How can a small protein grip a surface that mixes charge with grease? This site, on a bacterial morphogenetic protein, sets arginines and a lysine among prolines, a methionine and aromatic rings. A 63-residue minibinder must cover the nonpolar parts without stranding a charge away from water.

Target sequence: MKERQLPFQPAMVRAVLRDIDPKNQTRRICKLEVRAGMSEPEWASLLRCCPYGQPGDRLWVREAWRTVAEADALPPRDLTPAHRIWYEADGLDQPGFGRYRPGMFMPRWASRILLEVTDVRVERLQDISEADAVAEGVEPVATHNRPGAIATHCGAYELLWEQINGPGSWDANPWVWVVSFKRLA

Starting binder: MKIEDYVEDPGEFREGLNYLRGELKKGKSKEEAEQIVEWLYEAFPKVPKKIIDELYQEALKEL

Here is the predicted structure of the unmutated complex.
């Protein structure tokens, strides 16, 4: 069993933590060459290279955070569990909060979310199903008052993908790692 | 060499650089900016420090 880090944006942290229909799947660009007609040994070799692990491995979530303002000068390495931690996903706005800290600087002890990988596969991005989009934890965007406005989870996921990965990233239709997981903590 | 060769998620690395740029625009001291550079070394240990240093110098020129 190995443990690796996994960054989530605040909205995806909220999706993992909600009580009803929590997020249990994430997609990340696969940089490895995927070819049509790959043999079973080639597929097995590709899947073993997943940077997010294998079923039974763990992922600790990195997310945007803050600590006390008095510690703003301290690097993450000099912070200890005695320092109070706030998470941007929680939406708190309190006096005395320190500076915003991106998730990439979060030490392991400050992470509150631990996931267990349950499945790994490789797919084309645009092959995402509506059920998979629900599993990604998106909510359909607000409907318009006009007839014919469609709010699907796949549509919401396309918007999220472009928000995270930039304009044109959906149309690129890359191969993606599809990592399924359950929350342990 | 390209950042893609050193990081699994180039978007995460780009976010780290954008954070550094944003702090510089807020008027953080050179010492504070260099602390963030040290955090980037730690967060991306496979990225050569020289590359991070060059990007930091480029960000300084943008001020």

Every structure and effect on binding described here comes from computation, not experiment. Each candidate carries replacements in the binder and is compared with the baseline, the best design so far.

Problem. Which direction does predicted binding move with Ile36→Leu/Leu40→Ala?

Solution. Downward. In the binder's second helix, Leu40 rests against target Phe105, which Ile36 only grazes. The candidate cannot be placed reliably. Alanine may be too short to cover the ring, though the two replacements cannot be separated. The baseline stands.

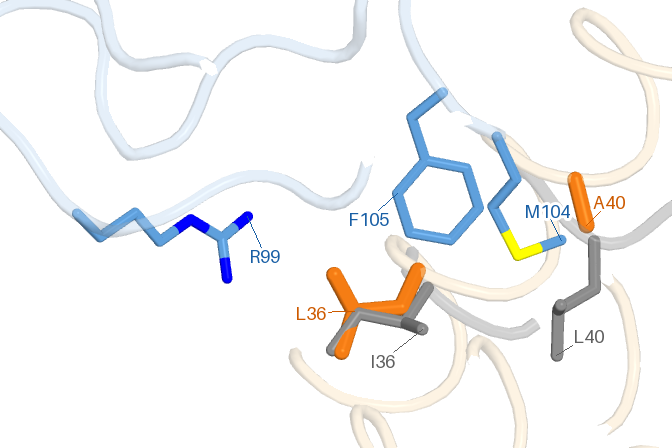
Ile36→Leu/Leu40→Ala near target Arg99, Met104 and Phe105, with old side chains gray, new ones orange and target residues blue. Only one of the repeated predictions is pictured each time, with dashes for its possible hydrogen bonds; a bond that most other predictions lack is treated as absent in the text.

Problem. Characterise the expected effect of Glu12→His/Leu40→Val on binding.

Solution. Unfavourable, so neither is kept. Glu12, in the first helix, forms a salt bridge with target Arg62 and lies against Pro7 and Met104. Histidine lacks that negative charge, and valine has less reach toward target Phe105. Either could matter, but the candidate's position is uncertain.

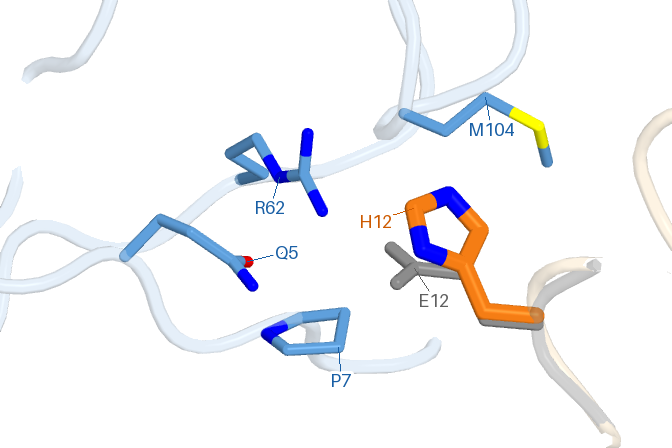
Glu12→His, overlaid on the baseline pose, near target Pro7, Arg62 and Met104.

Problem. Up, down or flat: predicted binding after Glu23→Val/Trp39→Ile?

Solution. Down, and the baseline stays. Glu23, in the first helix, pairs with target Arg99, while Trp39, in the second, spreads across target Pro75, Pro76, Arg99 and Phe105. No dependable complex emerges, plausibly because both a charge and a broad ring are gone.

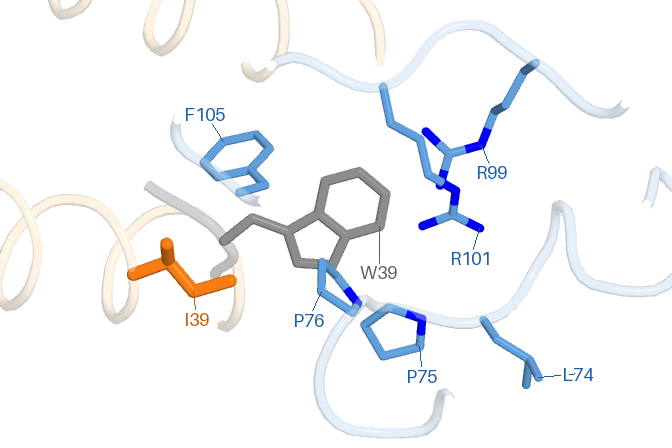
Trp39→Ile near target Pro75, Pro76, Arg99 and Phe105.

Problem. If the baseline acquires Glu8→Ala/Pro10→Tyr/Glu23→Gln, where would modelled binding move?

Solution. Downward, most likely. Loop residue Glu8 leans on target Pro51, and Pro10, early in the first helix, brushes target Lys31. Glutamine keeps Glu23's size but cannot form its salt bridge. With three replacements and no trustworthy structure, the cause stays open. None is retained.

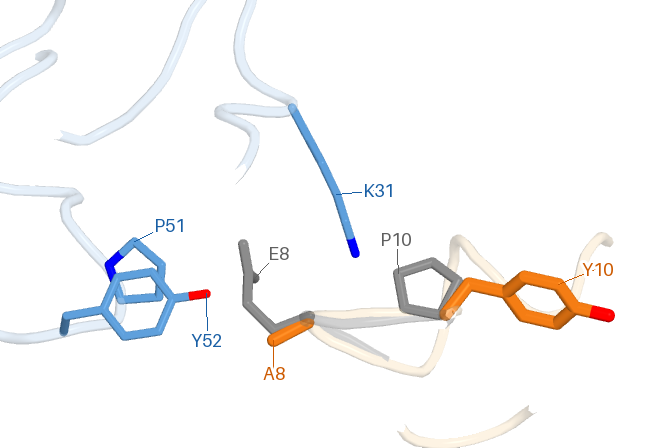
Glu8→Ala/Pro10→Tyr, overlaid on the baseline pose, near target Lys31, Pro51 and Tyr52.

Problem. Which way does Ile36→Val/Glu42→Asp move computed binding?

Solution. Upward, making this the new baseline. Both replacements shorten side chains in the second helix. Asp42 preserves the salt bridge to target Arg77, and position 36 trades a glancing touch on target Phe105 for one on Arg99. The shorter acid may be cheaper to immobilise, but the contacts do not explain the gain.

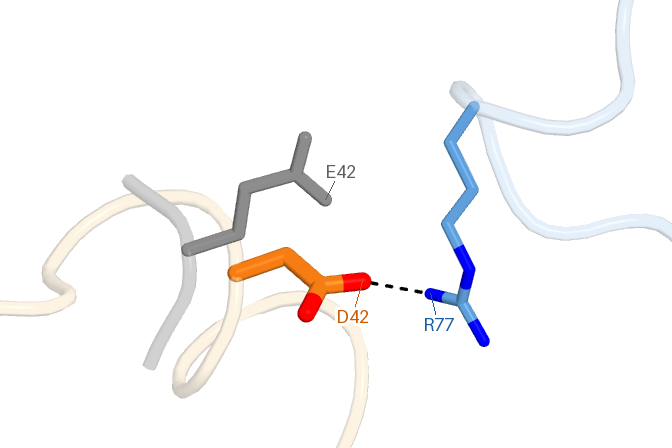
Glu42→Asp beside target Arg77.

Problem. Characterise the predicted effect of Glu12→Asp/Gln35→Met/Trp39→Leu.

Solution. Strongly unfavourable; the baseline holds. Aspartate keeps the charge facing target Arg62, and Gln35, in the second helix, only skims target Asp72, Ala73 and Arg99. Leucine, however, replaces a ring touching target Pro75, Pro76, Arg99, Arg101 and Phe105. That is the likeliest culprit, although the candidate's placement is too doubtful to inspect.

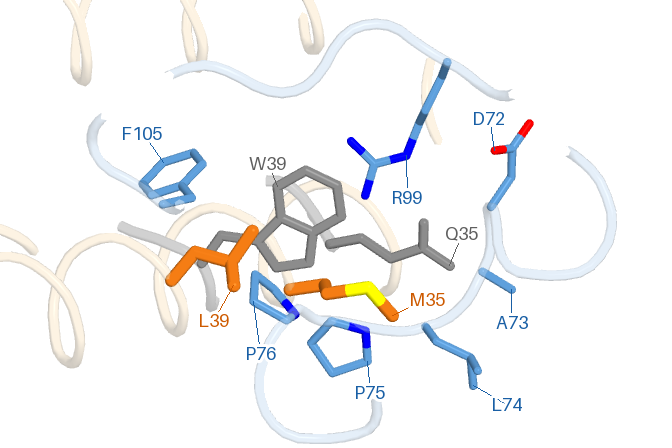
Gln35→Met/Trp39→Leu near target Ala73, Pro75, Pro76 and Phe105.

Problem. Up, down or flat: expected binding after Gly11→Ala/Asp53→Asn?

Solution. Up, and both join the baseline. Gly11 has no lasting contact, whereas Ala11 sets a methyl group against target Ile164 and may also steady the first helix. Elsewhere, binder Asp9 gains a salt bridge to target Arg28, and binder Ala43 reaches target Met104. Position 53, in the third helix, has no persistent contact either way, so alanine is the likelier, though unisolated, contributor.

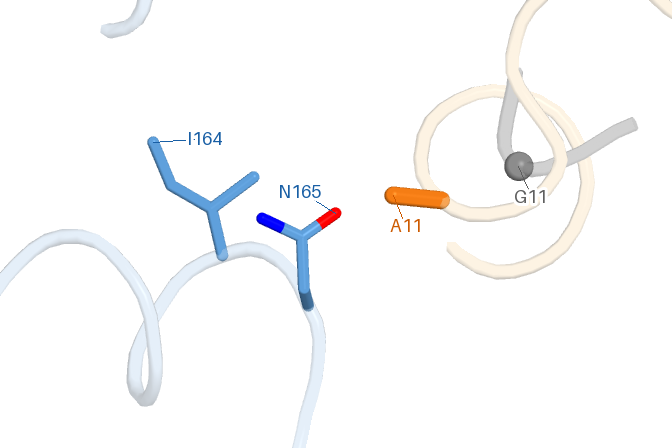
Gly11→Ala beside target Ile164 and Asn165.

Problem. Suppose the baseline takes on Glu12→Arg/Glu23→Arg. Where would predicted binding go?

Solution. Sharply downward, most likely, so both are dropped. Salt bridges to target Arg62 and Arg99 become encounters between positive charges. The binder shifts, and its Glu4, Val7 and Glu8 lose their bonds to target Lys31. New contacts, including hydrogen bonds from Arg12 to target Gln5 and the Met104 backbone, apparently cannot offset the repulsion.

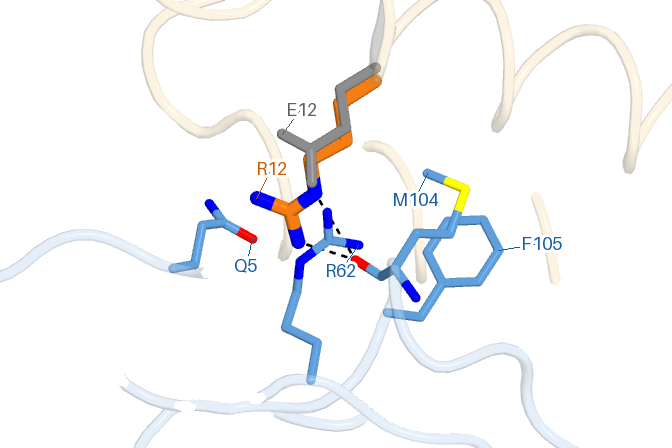
Glu12→Arg near target Gln5, Arg62 and Met104, with the old binder overlaid on the new pose.

Problem. Which direction does modelled binding move with Glu15→Asn/Leu40→Glu?

Solution. Steeply downward, leaving the baseline unchanged. Glu15, in the first helix, lies along target Met104, and asparagine is shorter. Glutamate at 40 would put a charge where leucine covers target Phe105, probably at a heavy cost in lost hydration. No reliable arrangement is found to check this.

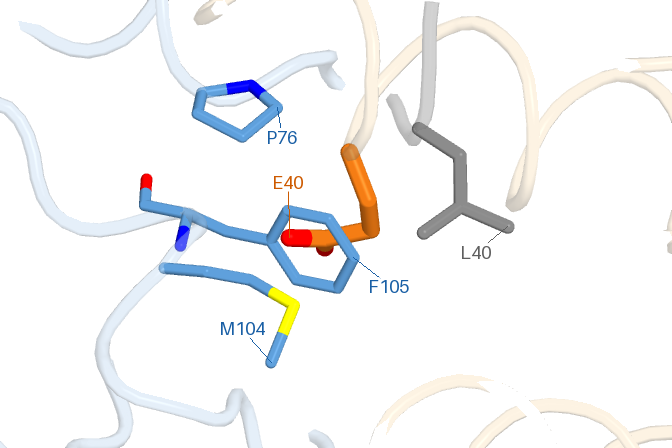
Leu40→Glu, overlaid on the baseline pose, near target Pro76, Met104 and Phe105.

Problem. Characterise the computed effect of Ala11→Gly/Trp39→Tyr/Asp42→Lys on binding.

Solution. Very unfavourable, and none is kept. The methyl against target Ile164 disappears, the ring over the target's prolines shrinks, and the partner of target Arg77 turns positive. Any of these might explain why the binder finds no convincing position.

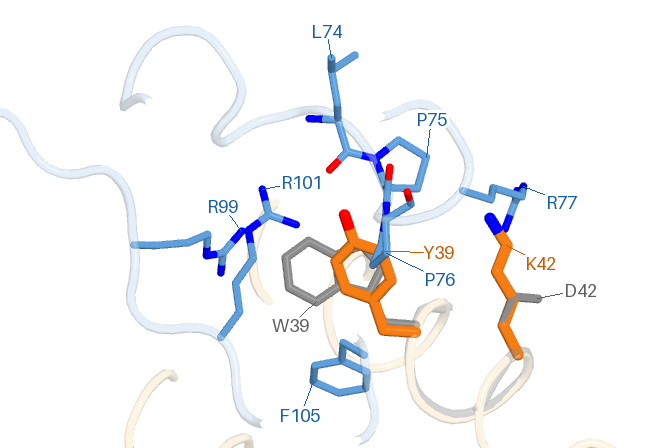
Trp39→Tyr/Asp42→Lys, overlaid on the baseline pose, near target Pro75, Pro76, Arg77 and Phe105.

Problem. Up, down or flat: predicted binding after Glu15→Gly/Glu23→Gly?

Solution. Far down; the baseline remains. Gly15 scarcely reaches target Met104, Gly23 gives up the salt bridge to target Arg99, and binder Ala11 loses target Ile164. Two glycines may also loosen the first helix.

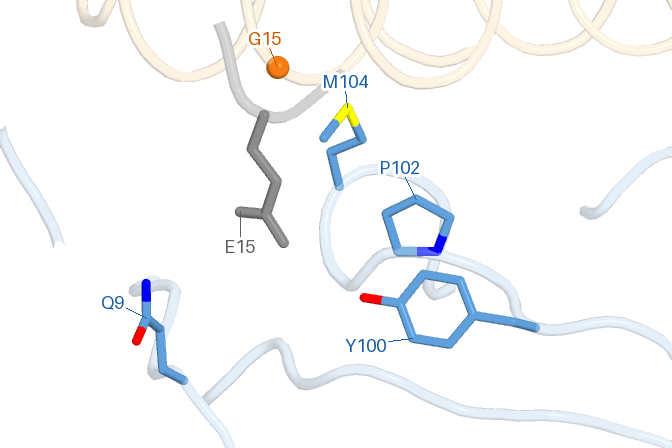
Glu15→Gly near target Gln9, Pro102 and Met104.

Problem. With Glu8→Gln/Tyr19→Arg/Leu40→Glu added to the baseline, where would expected binding move?

Solution. Far downward, most likely, so nothing carries forward. Glu8 pairs with target Lys31. Tyr19, in the first helix, hydrogen-bonds to the target's Tyr100 backbone and nestles against Tyr100, Pro102 and Phe105. Neutralising the acid and putting charges at two nonpolar contacts could each hurt; the resulting structure is too uncertain to say.

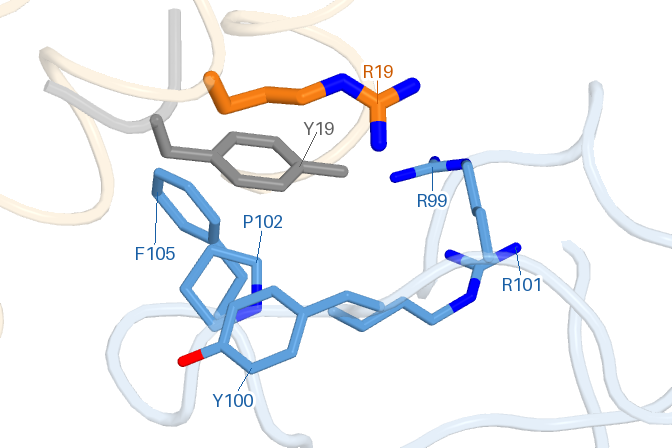
Tyr19→Arg near target Arg99, Tyr100, Pro102 and Phe105.

Problem. Which direction does predicted binding move with Glu12→Asp/Leu17→Ile/Gln35→Met?

Solution. Upward, and this becomes the baseline. Asp12 retains the contacts with target Arg62, Pro7 and Met104. Nonpolar Met35 settles against target Ala73, which glutamine only brushed, a plausible source of the gain. Position 17, in the first helix, makes no lasting contact before or after. Asp12 and Met35 fared badly alongside Trp39→Leu, which now points more firmly to the lost tryptophan, although the backgrounds differ.

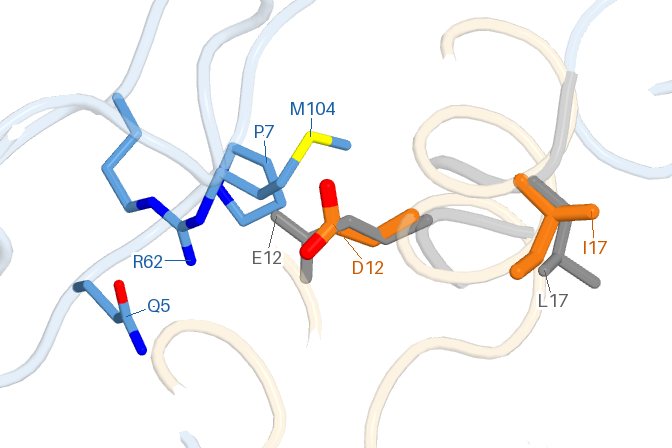
Glu12→Asp/Leu17→Ile, with target Pro7, Arg62 and Met104.

Problem. Characterise the modelled effect of Met35→Glu/Val36→Ala on binding.

Solution. Strongly unfavourable; the baseline is kept. Glu35 abandons target Ala73, and Ala36 loses valine's light touch on target Arg99. Binder Glu8 and Glu15 also lose their salt bridge to target Lys31 and packing on Met104, respectively. Gains elsewhere, such as binder Leu20 against target Phe105 and Glu38 pairing with target Arg77, seem insufficient.

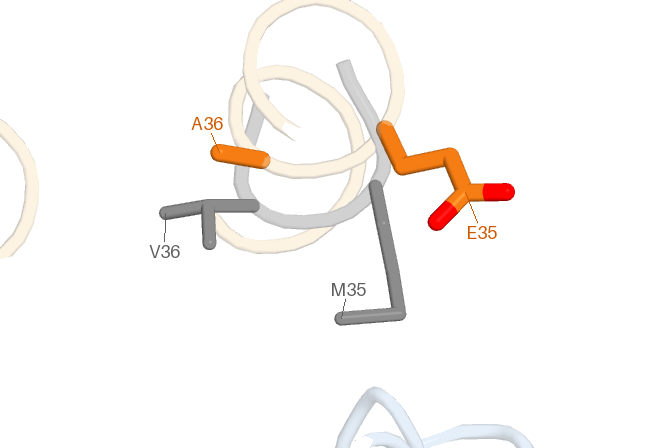
Met35→Glu/Val36→Ala, with the old binder overlaid on the new pose and no target residue near enough to draw.

Problem. Up, down or flat: computed binding after Tyr19→Trp/Ala43→Ser?

Solution. Far down, so neither is adopted. Trp19 still covers target Tyr100, Pro102 and Phe105, but loses tyrosine's hydrogen bonds to Arg99 and the Tyr100 backbone. Polar Ser43, in the second helix, keeps target Phe105 but loses Met104. The Glu8 salt bridge and Glu15 packing vanish again, despite new contacts near the binder's N-terminus. A larger ring apparently cannot stand in for a well-placed hydroxyl, though serine may share the blame.

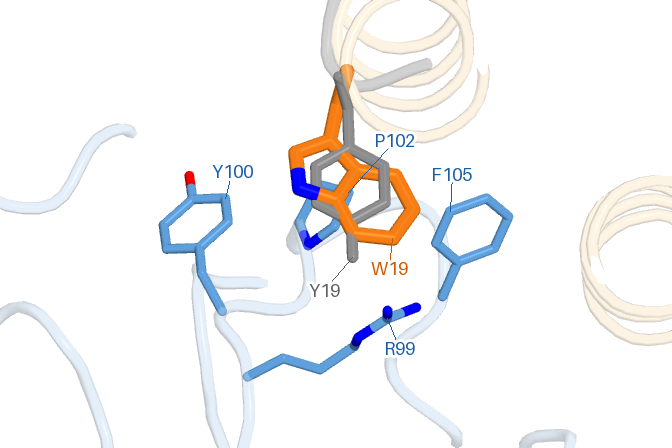
Tyr19→Trp near target Arg99, Tyr100, Pro102 and Phe105.

Problem. If the baseline acquires Asp9→Tyr/Trp39→Tyr, where would predicted binding move?

Solution. Sharply downward, most likely, and the baseline stands. Loop residue Asp9 gives up the charge that pairs with target Arg28, while tyrosine offers less surface than tryptophan to target Pro75, Pro76 and their neighbours. The complex cannot be modelled with confidence, and either loss could be responsible.

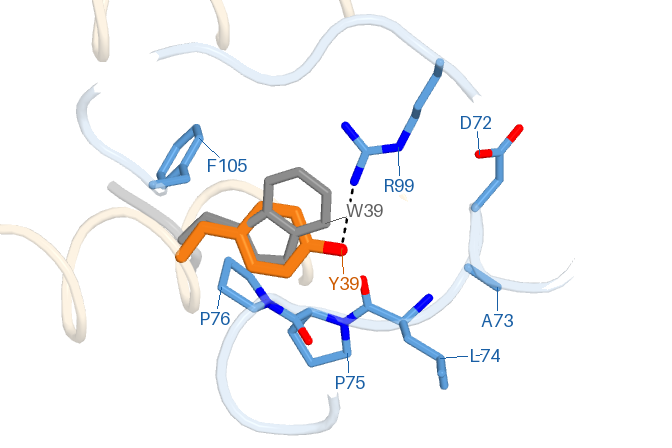
Trp39→Tyr near target Pro75, Pro76, Arg99 and Phe105.

The best design carries Gly11→Ala/Glu12→Asp/Leu17→Ile/Gln35→Met/Ile36→Val/Glu42→Asp/Asp53→Asn. Its interface is modelled with confidence, and it is predicted to bind far better than the starting binder.

Final sequence: MKIEDYVEDPADFREGINYLRGELKKGKSKEEAEMVVEWLYDAFPKVPKKIINELYQEALKEL

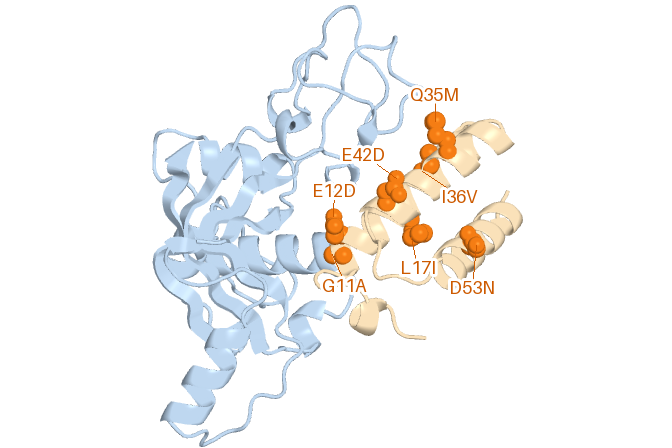
The final complex, with the target pale blue, the binder pale orange and side chains that differ from the start as orange spheres.

What does this target want? The predictions favour a nonpolar centre over target Met104, Phe105 and the nearby prolines. The binder supplies Trp39 for breadth, Tyr19 for both ring and hydroxyl, and Leu40, Ala43 and Phe44 for close packing. Glu15 lies along target Met104 and hydrogen-bonds to target Gln9, while Ala11 and Met35 extend the packing to target Ile164 and Ala73.

Around that centre, they favour acids: binder Glu8, Asp9, Asp12, Glu23 and Asp42 meet target Lys31, Arg28, Arg62, Arg99 and Arg77, respectively. Short aspartates suffice at 12 and 42. Backbone hydrogen bonds tie binder Glu4 and Val7 to target Lys31, and binder Arg14 bonds to the target's Asn165 backbone.

The predictions disfavour positive charges facing the target's arginines, smaller side chains at 39, shortened or charged ones at 40, and glycines in the first helix. Because every candidate combines replacements, these preferences are inferences from patterns rather than isolated effects.